The surface this nanobody covers is a stretch of beta strands and adjoining loops, with a cluster of positive charges beside a hydrophobic patch and acidic residues at the edges. It belongs to a PB1 domain-containing protein from Pentapetalae. Every structure here is computed, and every verdict on binding comes from a prediction rather than a measurement.

Target sequence: METVTPFASRKEMKTVTIKATYREDIIRFRVSLNCGIVELKEQVAKRLKLEIGTFDIKYLDDDHEWVLIACDADLQECIDVSRSSASNIIRVLVHEITSNLGSSRESSGE

Starting nanobody: QVQLVESGGGLVQPGRSLRLSCAASGYLFGELDFAWYRQAPGKQRELVASILDDGSTKYADSVKGRFTISRDNGKNTVYLQMNSLKPEDTAVYYCNVITYDYWGQGTQVTVSS

Modelled complex:
């Protein structure tokens, strides 16, 4: 009579797919609807081999404007916009915040 | 990098139709999201229509019901079907990959009697 709950693995409901573009690379991965910005940045950094703190992430909203995701609240708004448009895909652009070191880029030494 | 080549513009009478094509070269066409923009003389460039890689579309209010964006991933081409053309549709039309600030040279559409 012990009900083996038929399926212990039903926890993946309420996810969204991140389609991230960085330069020529496109990657896809899933996150929970309550994903935080730290987790999002860690996933992006790991998959694109970028260092945390060296890039920002913008999402494409339903008006086709690129909106910066700077904090958990921004990410929640991004997810909410995705849900109101019935899309299950959040499209993001990963842009490297490389301070432009100009002409003396690493050649000047160490 | 993706290269974009627009074609299909021309001079047409009001009420007629044109179909614009945007041939995209490059890897991963099926992963790209595309838009058509237009710019009339003296005006800012404006979004006309977009089509995302999942096939979802969006249109400016001024063209809804008259214009249809579509894509053919087998031909690496995005289309803009423009029906019931009006003089105010006169503009240079540009194809754009939404993720990049990268534009073709544009194709002129002129609607005039």
């Amino acid at each position: 009579m012990e009900t083996v709950t038929p399926f212990a693995s039903r926890k993946e409901m309420k996810t969204v797919t991140i389609k991230a573009t960085y330069r020529e690379d496109i990657i896809r991965f899933r996150v929970s609807l309550n994903c935080g910005i730290v987790e999002l940045k860690e996933q992006v950094a790991k998959r694109l081999k970028l260092e945390i703190g060296t890039f920002d992430i913008k999402y494409l909203d339903d008006d086709h404007e690129w909106v910066l995701i700077a904090c958990d609240a921004d990410l929640q708004e991004c997810i909410d916009v995705s849900r109101s448009s019935a899309s299950n895909i959040i499209r993001v652009l990963v842009h490297e915040i490389t301070s432009n070191l100009g002409s003396s880029r690493e050649s000047s030494g160490e | 990098q993706v290269q974009l080549v627009e074609s299909g513009g021309g001079l047409v009478q009001p009420g007629r139709s044109l179909r614009l094509s945007c041939a995209a070269s490059g890897y991963l066409f099926g992963e790209l999201d595309f838009a058509w923009y237009r710019q009339a003389p003296g005006k800012q460039r404006e979004l006309v229509a977009s089509i995302l890689d999942d096939g979802s579309t969006k249109y400016a209010d001024s063209v809804k019901g008259r214009f249809t964006i579509s894509r053919d991933n087998g031909k690496n081409t995005v289309y803009l079907q423009m029906n019931s053309l009006k003089p105010e549709d006169t503009a240079v039309y540009y194809c754009n990959v939404i993720t990049y600030d990268y534009w073709g040279q544009g194709t002129q559409v002129t609607v005039s009697s």

Numbering runs sequentially along each chain, without an antibody scheme. At the start, the binder's E31 and D33 in CDR1 and D53 and D54 in CDR2 meet the target's basic cluster of K19, R28 and R91, while CDR3 lies against target T21, R23 and L60. Each mutant is made from the baseline, the best design so far, and compared with it.

What happens with L52F, which enlarges a CDR2 leucine resting on target R91? The mutant ranks better and becomes the baseline. F52 keeps R91 and reaches target L60, so the ring probably fills the space between them more fully. Binder I98 gains contact with target H64, while binder K58 leaves H64 and trades its backbone hydrogen bond to target D62 for a salt bridge.

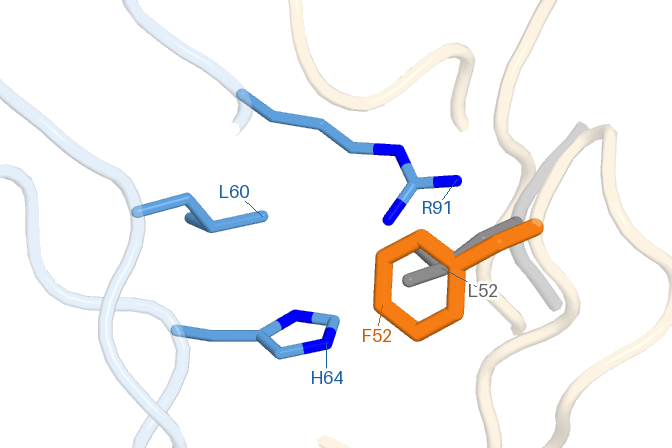
L52F, with the old side chain in gray, the new one in orange, and target L60, H64 and R91 in blue. Here and below, any dashes link polar atoms that lie close in one sampled model; a bond that most other predictions lack is treated as absent in the text.

How about F52D, which replaces that ring on target L60 and R91 with a negative charge? It is predicted to impair binding severely. No reliable pose emerges, but a small carboxylate is plausibly a poor cover for a leucine, even with an arginine nearby.

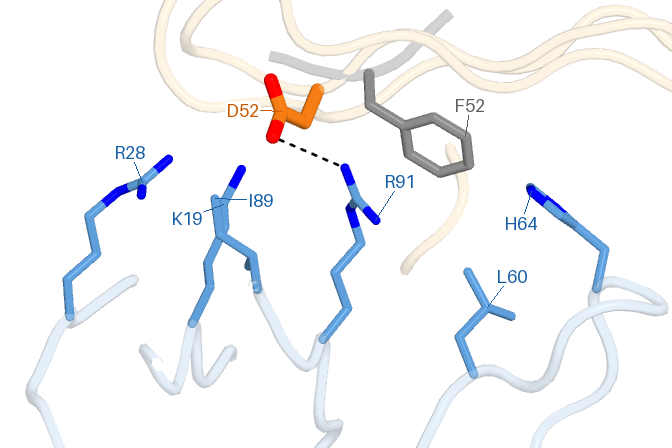
F52D among target K19, R28, L60 and R91.

What comes of A35Y+F52L+K58E, given that A35 in CDR1 grazes target H64, F52 covers target L60 and R91, and K58 in CDR2 pairs with target D62? This mutant ranks far worse and cannot be placed with confidence. Crowding at 35, reduced packing at 52 and repulsion from D62 could each contribute.

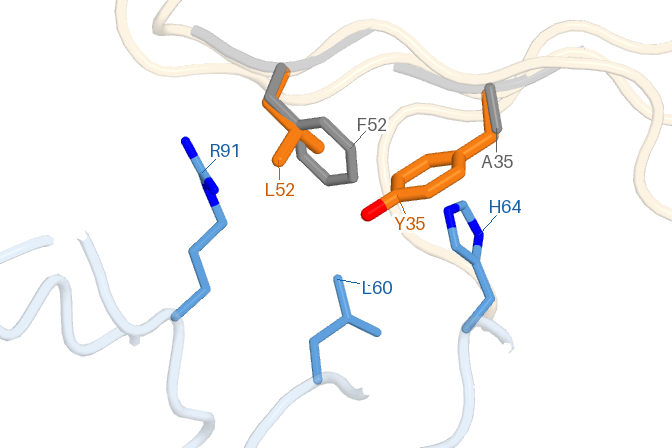
F52L and A35Y laid onto the baseline pose, near target L60, H64 and R91.

In CDR1, L28 brushes target E24 and D33 forms salt bridges with target K19 and R91; in CDR3, I98 sits on target L60 and H64. How does L28S+D33N+I98L fare? It ranks far below the baseline, with its pose uncertain. Losing a charge beside the basic cluster is a reasonable suspect, although the edits cannot be separated.

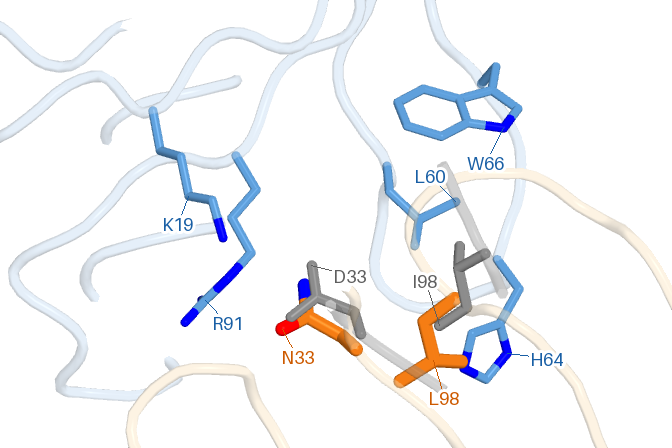
I98L and D33N with target K19, L60, H64 and R91.

And I98S alone, which sets a small polar residue where isoleucine meets target L60 and H64? Predicted binding is greatly impaired. There is no dependable pose to inspect, but this single edit suggests that the patch needs hydrophobic bulk.

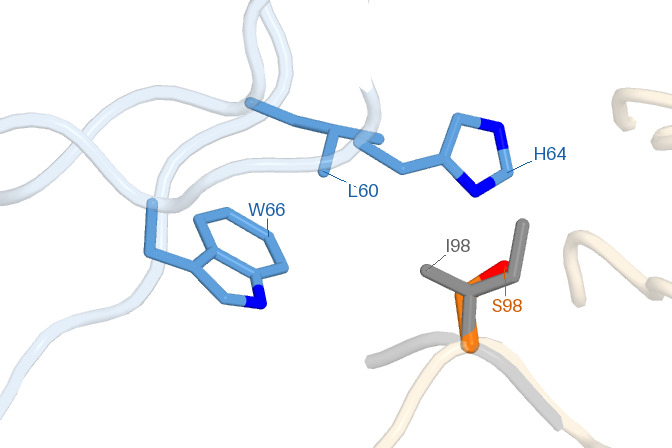
I98S overlaid on the baseline pose, beside target L60, H64 and W66.

Where does D33P+D54K+Y100V land? D33 pairs with target K19 and R91, D54 pairs with R91 and touches target I89, and Y100 in CDR3 lies on target T21 and R23. The mutant ranks much worse, and its placement is unresolved. Proline may distort CDR1, lysine brings positive charge toward R91, and valine offers less surface than tyrosine.

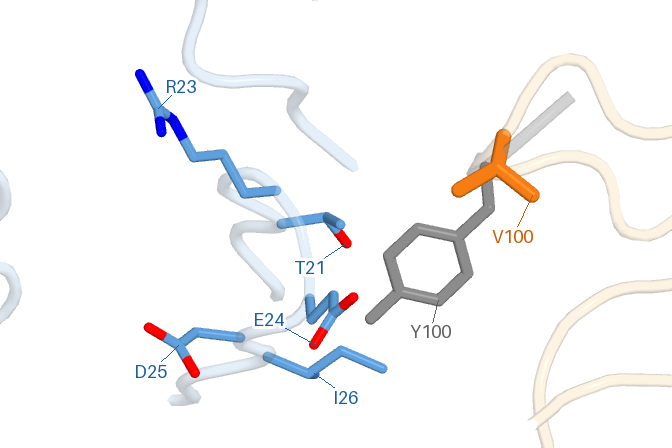
Y100V laid onto the baseline pose, near target T21, R23 and I26.

What if D33Q+S50Q+D54H changes the same acids facing target R91, along with the CDR2 serine that hydrogen-bonds to target H64? The combination is predicted to impair binding heavily. No convincing pose results; weaker charge pairing and a crowded position 50 are both possible causes.

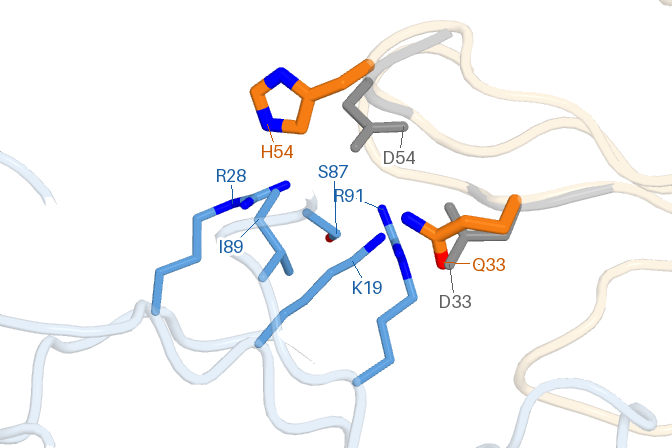
D54H and D33Q on the baseline pose, with target K19, R28, I89 and R91.

How does the interface respond to S50H+F52D+D53Y, when S50 bonds to target H64, F52 lies on L60 and R91, and D53 pairs with the target's K19, R28 and R91? It ranks far worse, without a trustworthy pose. F52D does comparable harm alone, so we learn little about the other edits.

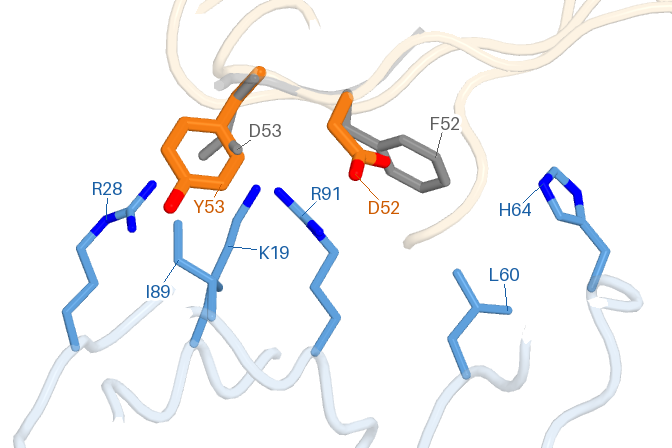
D53Y and F52D on the baseline pose, among target K19, R28, L60 and R91.

What about A35M+D54K+Y100F, at the light contact with target H64, the salt bridge to target R91 and the ring on target T21 and R23, respectively? The ranking is much worse, and the complex cannot be modelled confidently. Methionine may be too large, or lysine may be repelled by R91, but no edit is isolated.

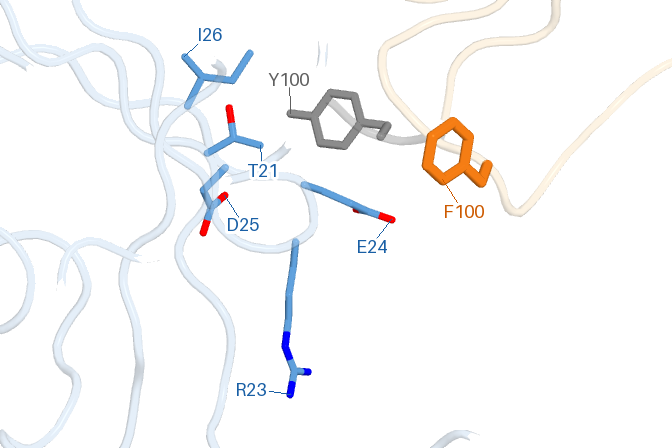
Y100F overlaid on the baseline pose, beside target T21, R23 and I26.

What does T99A do, trimming a CDR3 threonine that rests on target T21? It is predicted to improve binding, and joins L52F in the baseline. A99 keeps T21 and also meets target W66, although binder S50 loses its hydrogen bond to target H64. A lone methyl group probably lets the loop settle closer to the tryptophan.

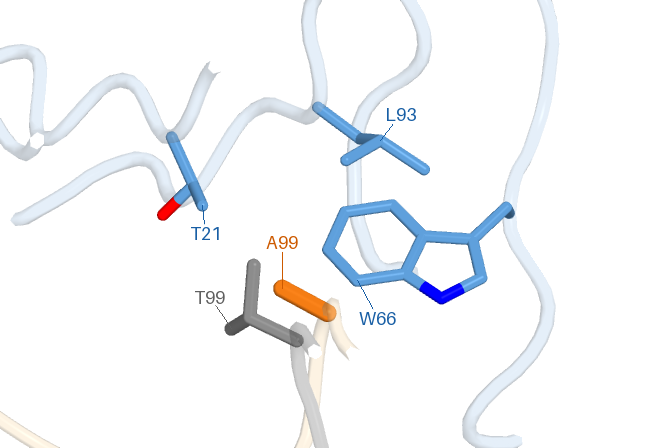
T99A with target T21, W66 and L93.

A35 lies just within reach of target H64, I98 covers target L60 and H64, and Y102 in CDR3 skims target E24. What follows from A35L+I98N+Y102R? The mutant ranks far worse, and the pose shifts. R102 forms a salt bridge with E24, L35 grazes target W66, and N98 moves to target T21, which binder A99 and Y100 leave. Binder Y37, L47 and S50 gain contacts with target W66, L60 and H64, respectively. These apparently cannot replace the original CDR3 packing, a reading consistent with I98S.

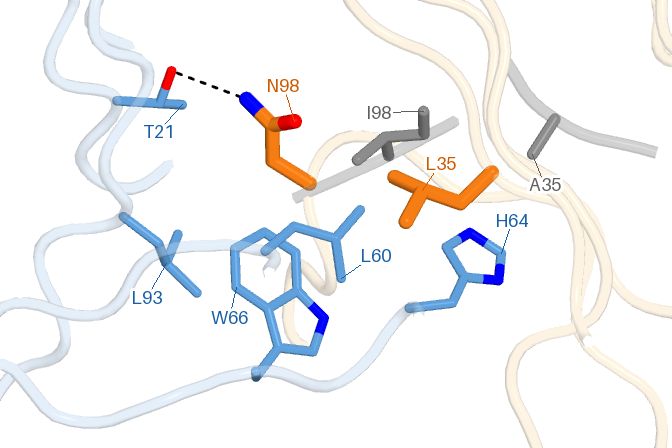
I98N and A35L near target T21, L60, H64 and W66.

How does Y27H+E31D+Y100K compare? Y27 in CDR1 has no lasting target contact, E31 has a backbone hydrogen bond to target K19 and a salt bridge to target R28, and Y100 touches target T21 and bonds to the R23 backbone. This mutant ranks better, and all three edits carry forward. D31 preserves the glutamate's interactions and H27 still has no steady partner. K100 lies along target T21 and I26 and bonds to the E24 backbone. Reaching I26 may help, though the credit belongs to the set.

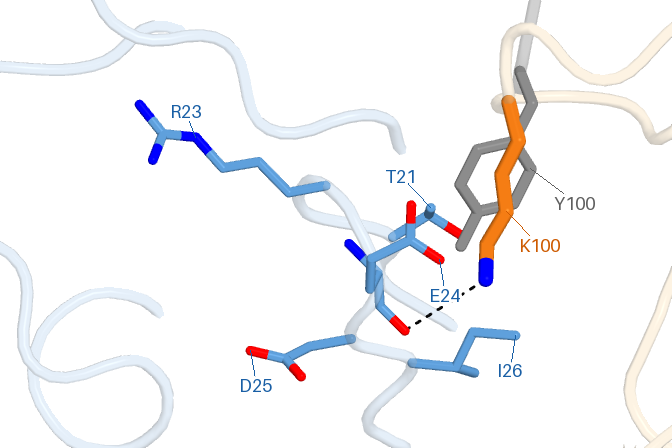
Y100K with target T21, R23, E24 and I26.

What of K100H+D101N, changing that lysine on target T21, I26 and E24 together with a CDR3 neighbour that has no stable contact? The pair is predicted to improve binding and enters the baseline. H100 fits against T21, E24 and I26 and hydrogen-bonds to the target's R23 backbone, while N101 remains unengaged. Binder S50 now bonds to and presses against target H64, and I98 regains target L60. A compact polar ring may suit this loop, and removing an acid may also matter.

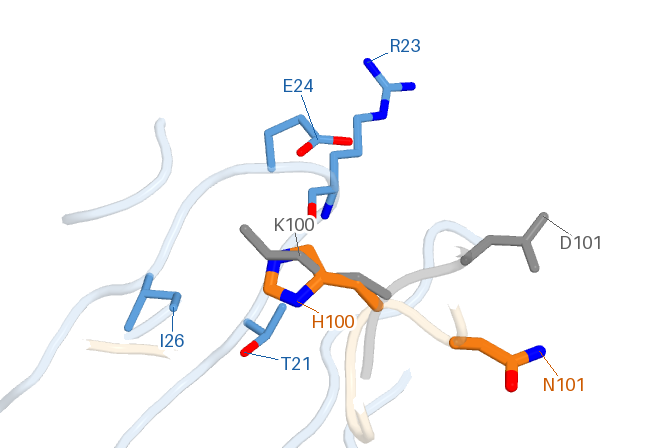
K100H and D101N beside target T21, R23, E24 and I26.

On this baseline, what is the effect of F52S, swapping the ring on target L60 and R91 for a small hydroxyl side chain? It ranks far worse. S52 hardly reaches R91 and misses L60, and binder S50 stops packing against target H64. Serine probably leaves a gap.

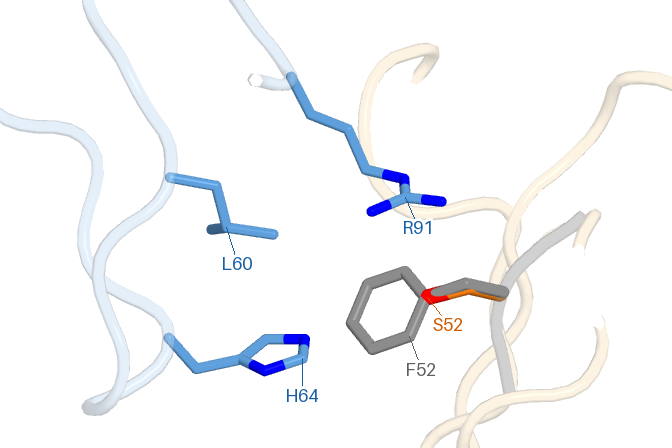
F52S near target L60, H64 and R91.

And D31S+F52D, altering the acid that holds target K19 and R28 as well as the ring over L60 and R91? Predicted binding is sharply impaired. D52 does touch R91 and form a salt bridge with it, but binder D54 loses its own, and S31 only brushes target K19 and I26. Binder S50's packing on H64 and K58's bond to the D62 backbone also go. The new ion pair seems a poor exchange for the contacts with L60 and R28.

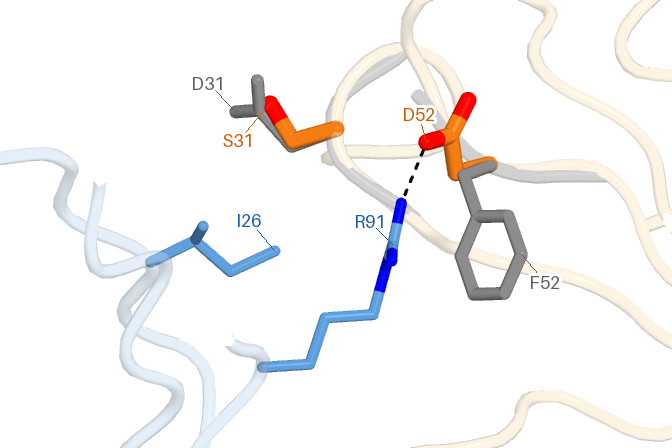
F52D and D31S with target I26 and R91, the old binder laid onto the new pose.

How does F52A fare, with a small nonpolar residue in place of the ring on target L60 and R91? It too ranks much worse. A52 makes only glancing contact with R91 and none with L60, while other contacts hold. Size therefore appears to matter here, as well as hydrophobicity.

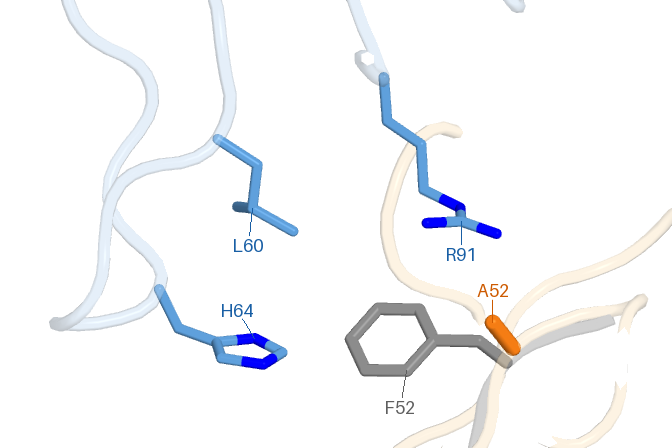
F52A beside target L60, H64 and R91.

What happens when A99E puts an acid where alanine meets target T21 and W66? The edit is predicted to impair binding greatly. E99 keeps T21 and gains a salt bridge to target K19, but gives up W66. Fitting a long, charged side chain into this spot probably costs more than the pairing returns.

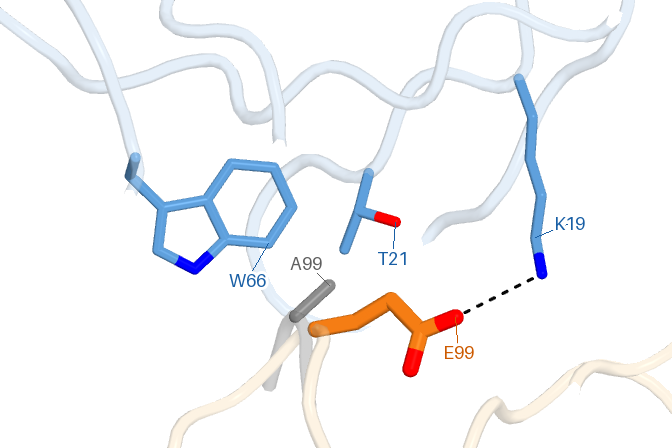
A99E with target K19, T21 and W66.

What about A99I, which offers the same target T21 and W66 a larger hydrophobic group? This mutant ranks far worse. I99 touches both, yet binder F52 loses target L60 and S50 no longer packs against target H64. The branched side chain may prop the interface open, which fits alanine's advantage over threonine.

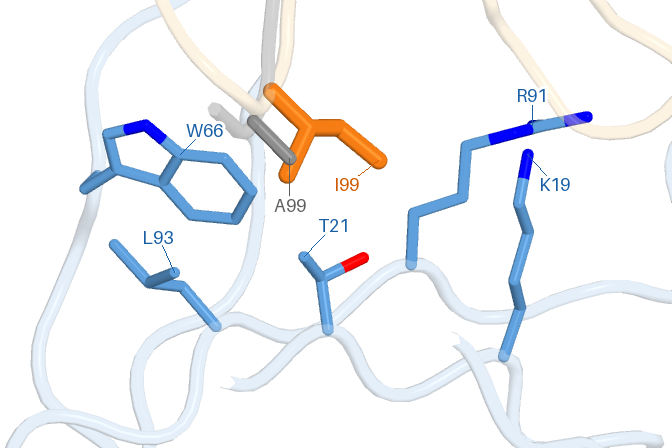
A99I among target K19, T21, W66, R91 and L93.

What does D54Q do, neutralizing the CDR2 acid that touches target I89 and pairs with target R91? It ranks about the same, and the baseline keeps D54. Q54 stays on I89 without the salt bridge, and binder K58 loses its bond to the target's D62 backbone. Neither interaction appears essential.

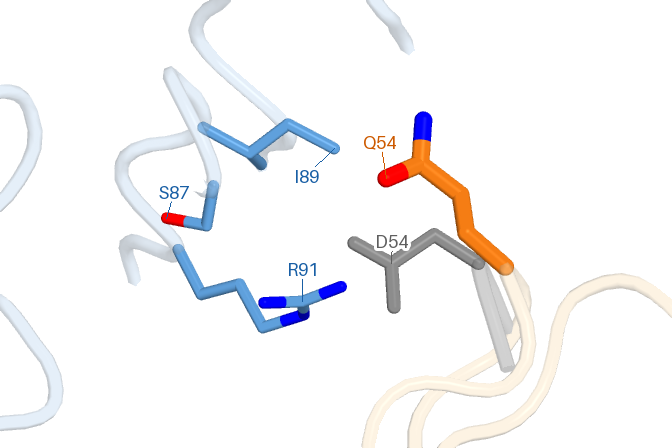
D54Q near target S87, I89 and R91.

The best design overall is thus Y27H+E31D+L52F+T99A+Y100H+D101N. It ranks far better than the start, and its interface is predicted with confidence.

Final nanobody: QVQLVESGGGLVQPGRSLRLSCAASGHLFGDLDFAWYRQAPGKQRELVASIFDDGSTKYADSVKGRFTISRDNGKNTVYLQMNSLKPEDTAVYYCNVIAHNYWGQGTQVTVSS

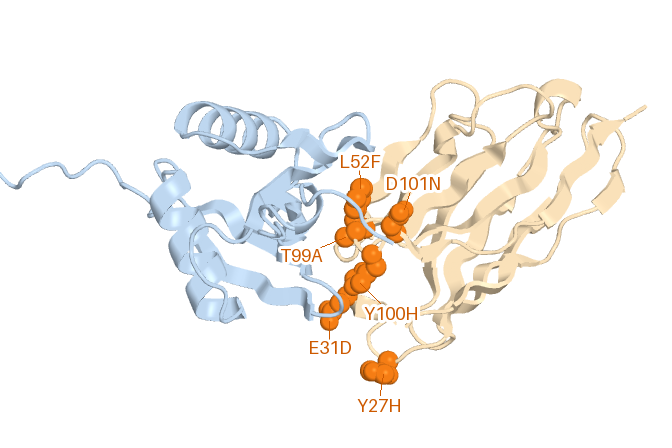
The whole final complex, with the target in pale blue, the binder in pale orange, and side chains that differ from the start as orange spheres.

So what does this target want from a binder? The predictions favor a closely fitted hydrophobic centre: an aromatic ring at binder position 52 across target L60 and R91, isoleucine at 98 on target L60 and H64, and a small alanine at 99 against target T21 and W66. At 100, they favor a side chain that lies along target T21 and I26 and hydrogen-bonds to the neighbouring loop's backbone, as histidine does, though that position is never edited alone.

Around this centre, the best-ranked designs keep acids at binder 31, 33 and 53 facing target K19, R28 and R91, with the caution that these too change only alongside other edits. Position 54 accepts a neutral glutamine. The predictions argue against small or acidic residues at 52, small polar ones at 98, and bulk or negative charge at 99, and against gaining a salt bridge at the expense of the packing on target L60 and W66.